A nanobody against a recombinase family protein

The target is a recombinase family protein from Streptomycetaceae, possibly a single domain of it: MMLNQSDRPPVGRVPVALYTATSNDATAHLLTSYARAFAEARDWTVTLATVDNDPTRPLDQRPGWQIVIDALNARTIKGVITWTRDMVTGGQADLAAEAFDRLATVLGDRGGFIAAASGHDDSHAPGNPLRPSPHLRTPDR

The starting binder is a nanobody of 115 residues: QVQLVESGGALVQPGGSLRLSCAASGFTFGILVMRWYRQAPGKEREWVAGMRISNGATSYEDSVKGRFTISRDDARNTVYLQMNSLKPEDTAVYYCNVDALGEYWGQGTQVTVSS

Structure prediction before any mutation:
Amino acid sequence: MMLNQSDRPPVGRVPVALYTATSNDATAHLLTSYARAFAEARDWTVTLATVDNDPTRPLDQRPGWQIVIDALNARTIKGVITWTRDMVTGGQADLAAEAFDRLATVLGDRGGFIAAASGHDDSHAPGNPLRPSPHLRTPDR
Amino acid sequence: QVQLVESGGALVQPGGSLRLSCAASGFTFGILVMRWYRQAPGKEREWVAGMRISNGATSYEDSVKGRFTISRDDARNTVYLQMNSLKPEDTAVYYCNVDALGEYWGQGTQVTVSS
């Protein structure tokens, strides 16, 4: 399902960003290295890598993600690589597949792409996705 | 740029009805779920109802089933909460909540059920 009219990078090299979101600072480097291996296996060029430390924060409010979006808008990268889908979906685990597909569609409409290198949803569906867990219900403004 | 605006809160008598609205704008990645919460004075915020936008599926807290109905306007990014047979214990600030690659909250609208 490739975009027939998109600009193409040089032969054999697609410029990508690695994006990691995890609350566990100790594992961020390892998770980024998994995404890097995924990109290198495809002969893609990693032009930047960013990390956010709160995957529950809305995606458009994350400083590391903003760097990725700025690079996509500037056309310095064509795609974004995460390790797992839940690094960008931010919401209930039950919604992760739909949320990721929605994000991929939006990026594709702009001539970019996103891939989750693990290829699997890591989360168990814990309950009714229309009712979030209690710890997400008390925002402080 | 993202906005959630609740409206429709008012003072009503027990047994009365109100319709709340939540208008959403500025969501680049699309909305997956819209929900209503409420918070009564001195209590924690509690979930009331939710709707999955892709297919219209709904779910309700037990204490409001049969009295409250969540619905949407397909032509607008607006979700409604129709509240019938209102009771004094429904008195609360009602909040709109959205899941759209993360969770967003509105500012709330006051509903007071009192003689």
């Amino acid at each position: 399902m490739m975009l027939n009219q998109s600009d193409r990078p040089p032969v054999g090299r697609v410029p990508v960003a690695l994006y990691t979101a995890t609350s566990n600072d100790a594992t961020a480097h390892l998770l980024t290295s998994y995404a890097r291996a995924f990109a290198e296996a495809r002969d893609w060029t990693v032009t930047l890598a960013t990390v956010d430390n709160d995957p529950t924060r809305p995606l458009d409010q994350r400083p590391g993600w903003q760097i990725v979006i700025d690079a996509l808008n500037a056309r310095t990268i064509k795609g974004v690589i995460t390790w797992t889908r839940d690094m960008v979906t931010g919401g209930q685990a039950d919604l992760a597949a739909e949320a990721f597909d929605r994000l991929a569609t939006v990026l594709g409409d702009r001539g970019g792409f996103i891939a989750a290198a693990s290829g699997h949803d890591d989360s168990h569906a814990p309950g009714n996705p229309l009712r979030p867990s209690p710890h997400l219900r008390t925002p402080d403004r | 740029q993202v906005q959630l605006v609740e409206s429709g809160g008012a003072l009503v008598q027990p047994g009365g009805s109100l319709r709340l609205s939540c208008a959403a704008s500025g969501f680049t990645f699309g909305i997956l779920v819209m929900r209503w919460y409420r918070q009564a004075p001195g209590k924690e915020r509690e979930w009331v109802a939710g709707m999955r936008i892709s297919n219209g599926a709904t779910s309700y807290e037990d204490s409001v089933k049969g009295r409250f109905t969540i619905s949407r306007d397909d032509a607008r990014n607006t979700v409604y909460l129709q509240m019938n047979s209102l009771k004094p214990e429904d008195t609360a600030v009602y909040y709109c909540n959205v899941d759209a690659l993360g969770e967003y909250w509105g500012q709330g609208t006051q509903v007071t059920v009192s003689s």

Numbering runs sequentially along each chain, without an antibody scheme. All structures and outcomes described here are computed predictions, and none comes from experiment.

The site combines a helical face with flanking loops. Target Leu95, Ala99, Leu103 and Val106 offer a hydrophobic surface to the binder's CDR1 and CDR3, with charged Glu98 and Arg102 alongside. CDR3 also reaches the target around Leu59 and Thr89, while CDR2 and the framework meet the target loop from Asn128 to Pro132. Each mutant is compared with the parent sequence, meaning the best design up to that point.

The first mutation, G30L, replaces a CDR1 glycine that only grazes target Arg102. Against the parent sequence, the mutant is predicted to bind more weakly. It has no reliably modelled pose, so contacts cannot explain the loss, and the parent is kept.

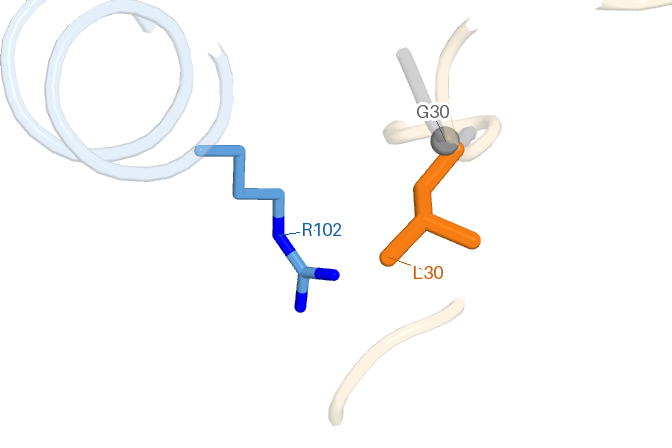
G30L beside target Arg102, with the old residue in gray, the new one in orange and target residues in blue. In every panel, a dashed line is a polar contact in that particular model; some don't hold up in repeat predictions, and the text doesn't count them.

G30N and G102D change that same glycine together with binder Gly102 in CDR3, whose backbone hydrogen bonds to that of target Thr89. Of parent and mutant, the parent is by far the better predicted binder. The mutant finds no dependable placement. Either side chain might restrict a flexible loop, but their effects cannot be separated.

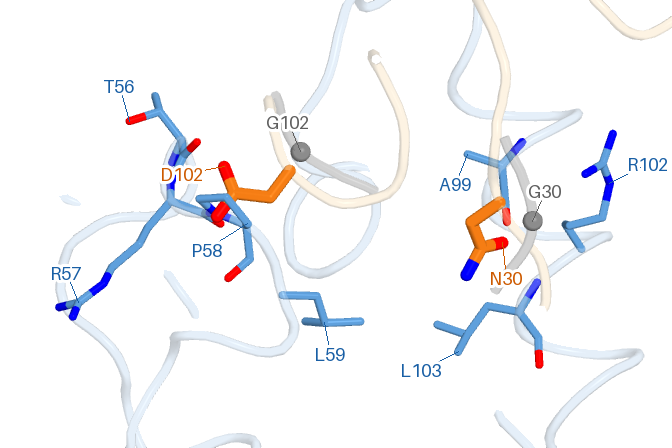
G30N and G102D laid onto the parent pose, near target Pro58, Leu59, Arg102 and Leu103.

D99S shortens a CDR3 aspartate that hydrogen bonds to the backbone of target Gln92 and rests on target Leu95. Incorporating it is predicted to raise affinity, and this mutant becomes the parent sequence. Ser99 only brushes those residues, and binder Glu61 loses its salt bridge to target Arg131, so the contacts offer no clear explanation. Perhaps a neutral hydroxyl is cheaper to bury beside leucine than a carboxylate.

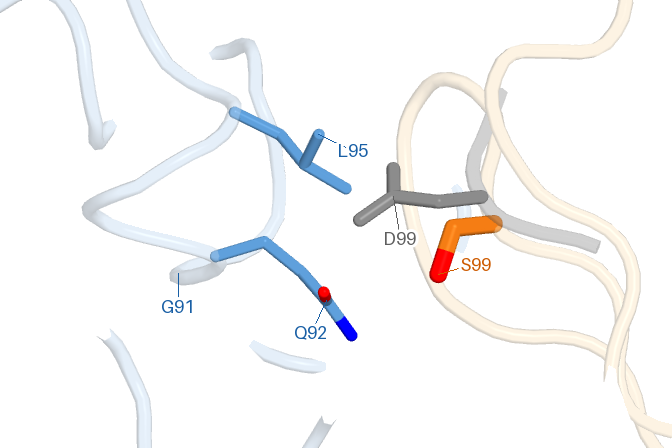
D99S with target Gly91, Gln92 and Leu95.

I53L and E103D alter a CDR2 isoleucine with no lasting target contact and a CDR3 glutamate that skims target Pro58 and Gln92. Compared with the parent, the pair produces much looser predicted binding. No trustworthy complex emerges, although both mutations are chemically conservative.

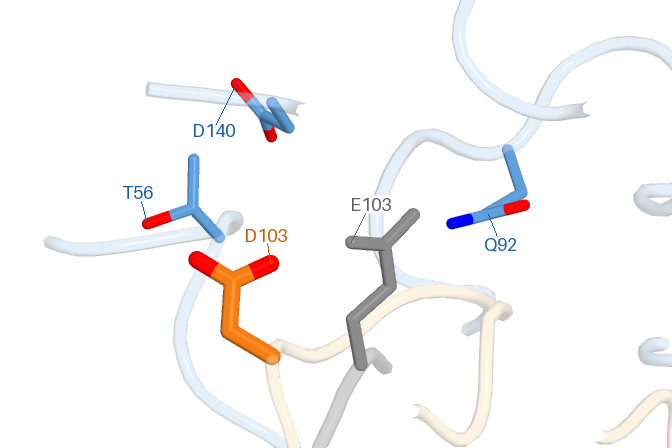
E103D from the double mutant, laid onto the parent pose near target Thr56, Gln92 and Asp140.

L101V trims a CDR3 leucine that lies against target Leu59, Ala99 and Leu103 and shares a backbone hydrogen bond with Leu59. The mutation amounts to a large downgrade in predicted binding, and the pose becomes uncertain. Valine is shorter and branches closer to the backbone, so it probably cannot reach as far into this hydrophobic patch.

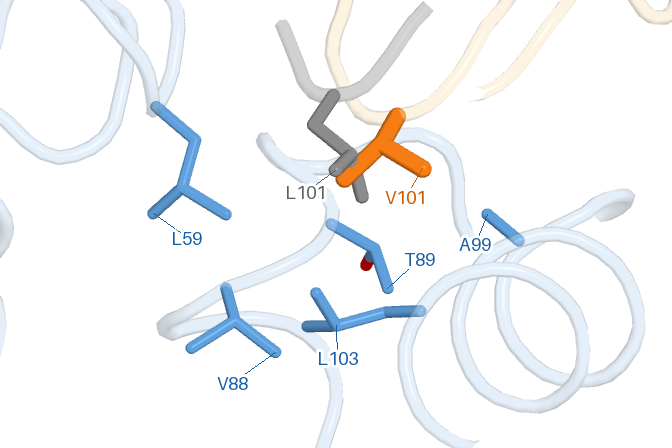
L101V among target Leu59, Val88, Thr89, Ala99 and Leu103.

E103D is next made alone, shortening the binder glutamate that lightly meets target Pro58 and Gln92. This mutant is predicted to bind far worse, with no settled pose. E103D is thus enough for a large loss without I53L. The sparse contacts do not explain why, but since the charge is unchanged, reach or loop conformation may matter.

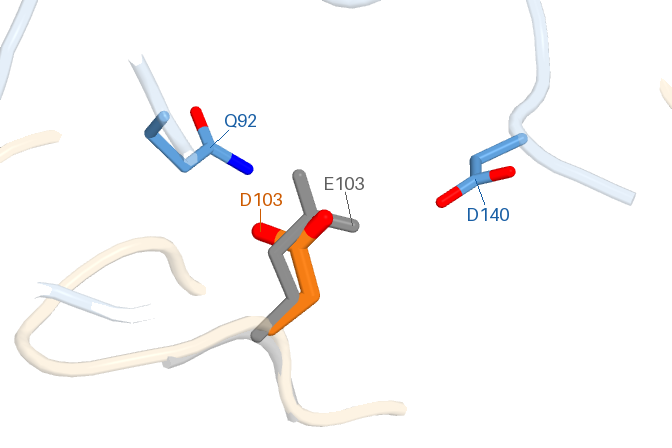
E103D laid onto the parent pose, with target Gln92 and Asp140.

S99D and E103P restore the original aspartate and put proline into CDR3, replacing residues in faint contact with target Pro58, Gln92 and Leu95. Against the parent, predicted binding is much weaker, and the binder cannot be placed with confidence. The reversion undoes an earlier gain, while proline may constrain the loop unfavorably. Its own share is unknown.

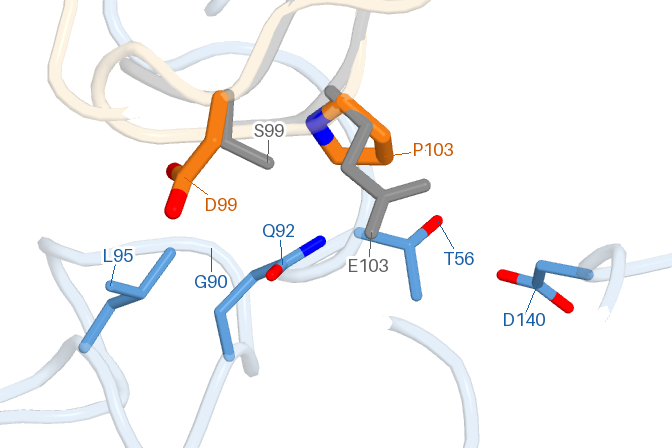
S99D and E103P laid onto the parent pose, near target Gln92, Leu95 and Asp140.

V33L and L101V enlarge a CDR1 valine resting on target Leu95 and shorten the leucine that meets target Leu59, Ala99 and Leu103. Of the two designs, the parent is expected to bind far better. The mutant lacks a reliable pose, as with L101V alone, so added bulk at binder position 33 brings no evident rescue.

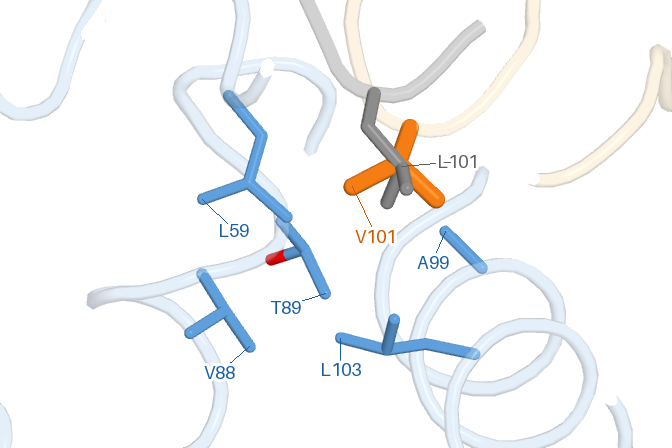
L101V from the double mutant, with target Leu59, Ala99 and Leu103.

V33T exchanges a methyl group for a hydroxyl on the valine beside target Leu95. Incorporating it is predicted to reduce affinity. Thr33 contacts target Leu95 and Leu130, and binder Arg45 reaches target Thr138, but binder Arg35 loses a hydrogen bond to target Gln92. That loss, or the cost of placing a hydroxyl between leucines, may outweigh the added packing.

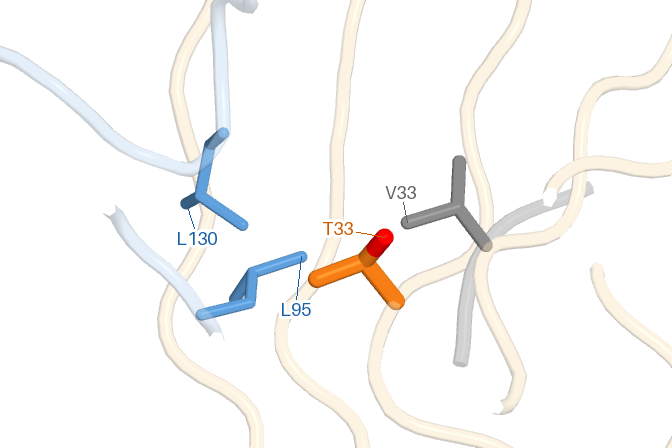
V33T with target Leu95 and Leu130.

S99E and E103D modify the CDR3 serine that brushes target Gln92 and Leu95 and the glutamate near target Pro58. Together they produce much looser binding than the parent in the prediction, with no credible pose. Because E103D alone is so damaging, little can be inferred about Glu99.

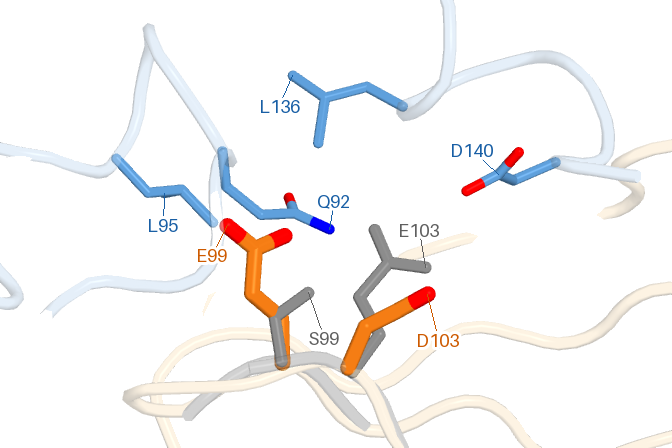
S99E and E103D laid onto the parent pose, near target Gln92, Leu95, Leu136 and Asp140.

F29Y and S99G add a hydroxyl to the CDR1 ring lying on target Leu103 and Val106 and remove the serine side chain near target Gln92 and Leu95. The pair is a severe downgrade to predicted binding and leaves the complex poorly defined. Glycine might make CDR3 too flexible, although neither mutation is tested alone.

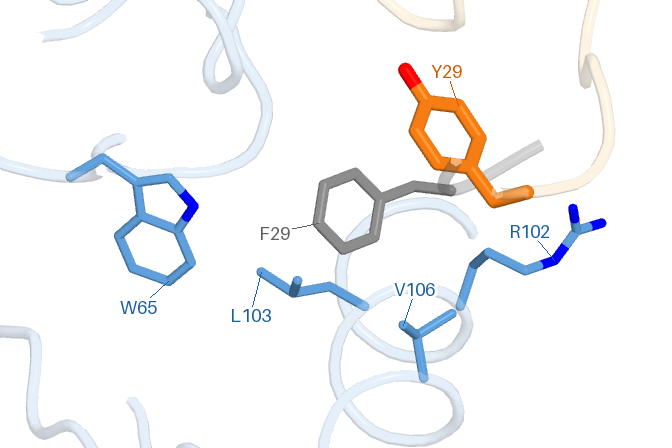
F29Y from the double mutant, laid onto the parent pose near target Trp65, Leu103 and Val106.

F29Y and V33S combine the same ring change, over target Leu103 and Val106, with a smaller residue in place of the valine on target Leu95. This mutant is predicted to bind about as well as the parent, which is retained. Tyr29 keeps the ring's contacts, adds target Leu59 and hydrogen bonds to target Trp65, while Ser33 scarcely reaches Leu95. A gain may offset a loss, or both may be nearly neutral. Tyrosine can evidently be accommodated, which casts suspicion on S99G in the preceding mutant.

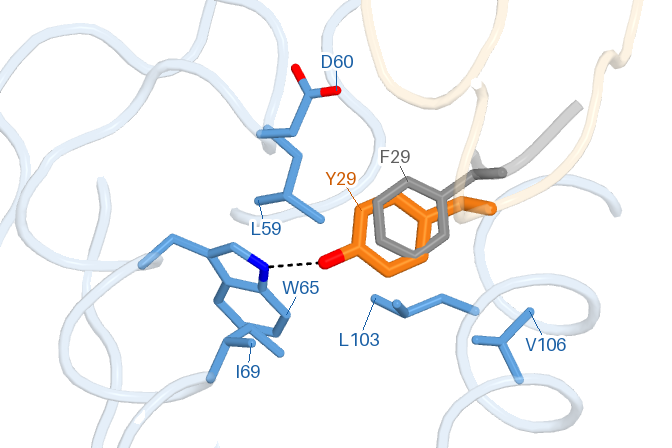
F29Y with target Leu59, Trp65, Ile69, Leu103 and Val106.

G30E puts an acid in place of the glycine that grazes target Arg102. Relative to the parent, the mutant is expected to bind more weakly. Yet Glu30 lies along Arg102 and forms a salt bridge with it, and binder Leu32 and Arg45 gain contacts with target Arg102 and Thr138, respectively. These gains leave the result unexplained, though an ion pair may fail to repay the cost of stripping water from its charges.

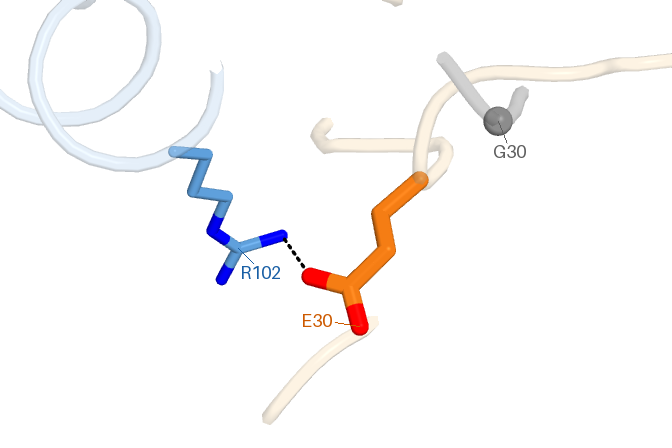
G30E beside target Arg102.

R35L replaces the CDR1 arginine that hydrogen bonds to target Gln92. Between parent and mutant, the better predicted binder is the parent. Leu35 settles against target Leu130 and Pro132, and binder Leu32 gains contact with target Arg102, but the hydrogen bond is gone. A long polar donor seems to suit these target loops better than extra hydrophobic surface.

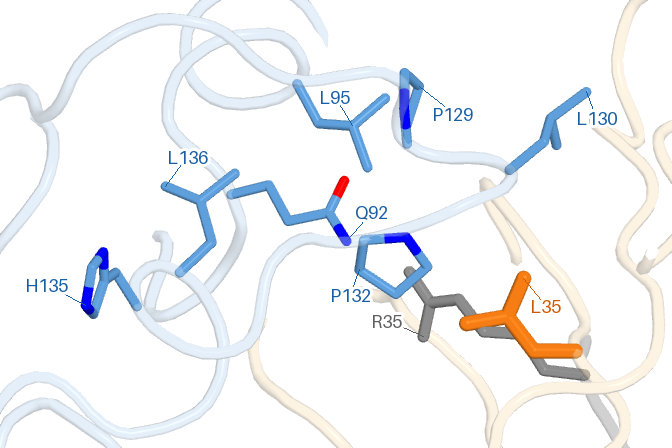
R35L with target Gln92, Pro129, Leu130 and Pro132.

L101F substitutes an aromatic ring for the leucine on target Leu59, Ala99 and Leu103. Incorporating it leaves predicted affinity about the same, and the parent stands. Phe101 preserves those contacts and the backbone bond to Leu59 and adds target Arg102, while binder Gly102 loses its backbone bond to target Thr89. The patch appears to accept a larger hydrophobe more readily than a smaller one.

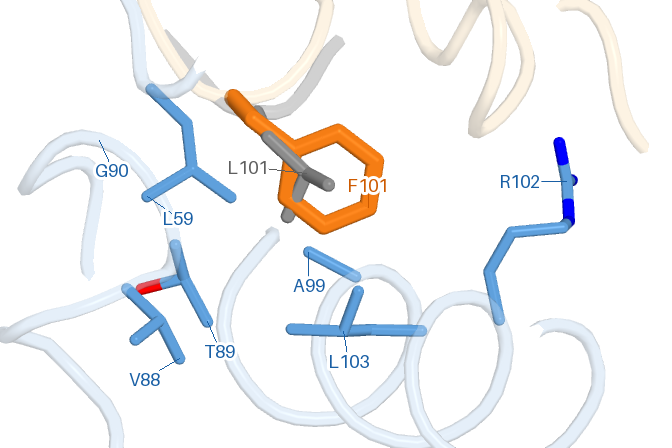
L101F among target Leu59, Thr89, Ala99, Arg102 and Leu103.

Y104R replaces a CDR3 tyrosine that leans on target Pro58 and hydrogen bonds to target Asp60. Compared with the parent, it produces far looser predicted binding and no dependable pose. Arginine could in principle pair with the aspartate, but it probably cannot reproduce the fit of a rigid ring bearing a well-placed hydroxyl.

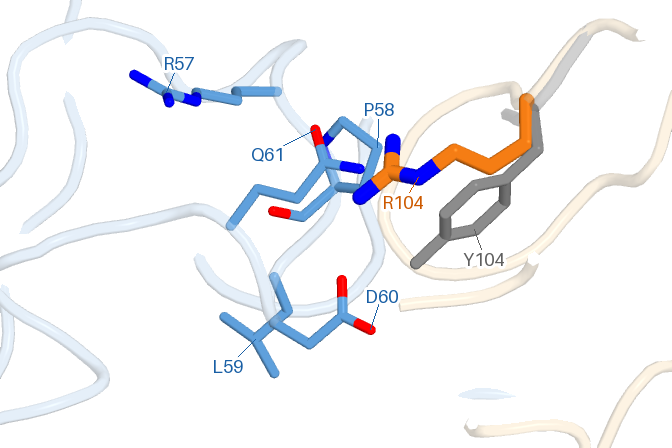
Y104R laid onto the parent pose, near target Arg57, Pro58 and Asp60.

G30F and G102Q replace the CDR1 glycine near target Arg102 and the CDR3 glycine bonded to the backbone of target Thr89. The pair is a large upgrade to predicted binding, and the mutant becomes the parent sequence. Phe30 covers target Ala99, Arg102 and Leu103. Gln102 hydrogen bonds to the target backbone at Leu59, Val88 and Gly90 and nestles against Leu59 and Thr89.

The surrounding contacts shift as well. Binder Val2 gains packing and a backbone hydrogen bond with target Asp60, and binder Phe29 trades target Val106 for Arg110. Binder Arg35 and Leu101 lose their hydrogen bonds to target Gln92 and Leu59, respectively. A flat ring plausibly suits the helix face, and a long neutral amide the exposed backbone, better than the residues tried earlier at these positions. Neither mutation can be credited alone.

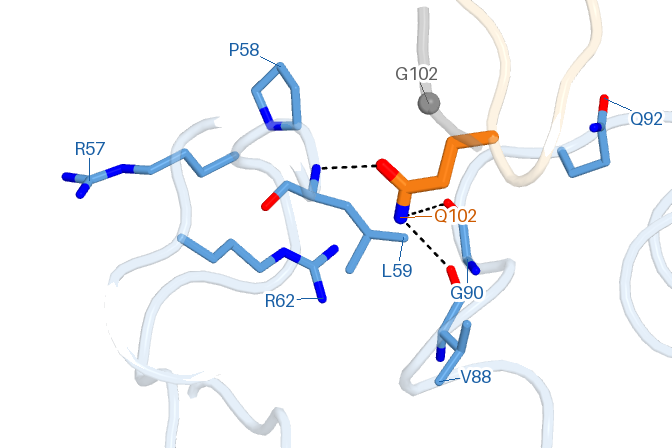
G102Q from the double mutant, with target Leu59, Val88 and Gly90.

The best design overall carries G30F, D99S and G102Q. Its interface is modelled with confidence, and it is predicted to bind far better than the starting nanobody.

Its sequence is: QVQLVESGGALVQPGGSLRLSCAASGFTFFILVMRWYRQAPGKEREWVAGMRISNGATSYEDSVKGRFTISRDDARNTVYLQMNSLKPEDTAVYYCNVSALQEYWGQGTQVTVSS

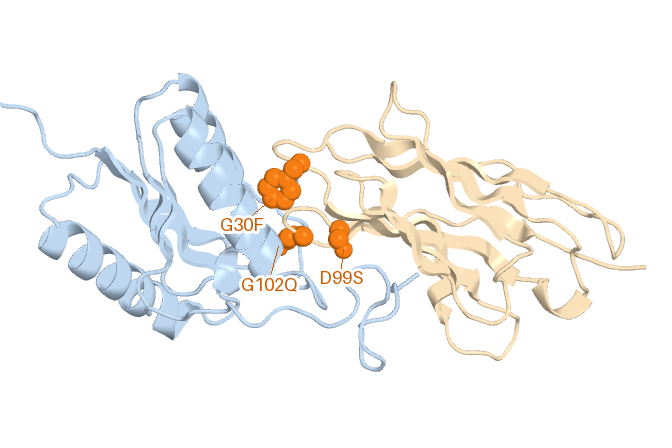
The final complex, with the target in pale blue, the binder in pale orange and the side chains changed by G30F, D99S and G102Q as orange spheres.

The predictions favor a binder that covers the target's helical face with substantial hydrophobic side chains: Phe29, Phe30, Leu32, Val33 and Leu101. Phenylalanine is tolerated at binder position 101, as is tyrosine at 29 when paired with Ser33. In CDR3 they favor neutral hydrogen-bonding groups, with small Ser99 at target Gln92, Tyr104 at target Asp60, and Gln102, tested only alongside Phe30, reaching the target backbone. Binder Glu103 is best retained despite its slight contact. Binder Arg35, Tyr37, Trp47 and Ser59 hold the target loop from Asn128 to Pro132, and binder Arg52 pairs with target Glu98, although of these only Arg35 is probed by mutation.

In the binder, the predictions disfavor shortening Leu101 or Glu103, returning aspartate to position 99, and placing leucine or glutamate at 30, threonine at 33, leucine at 35 or arginine at 104. On this surface, a conservative mutation can be costly, and a new salt bridge or extra packing does not by itself ensure tighter predicted binding.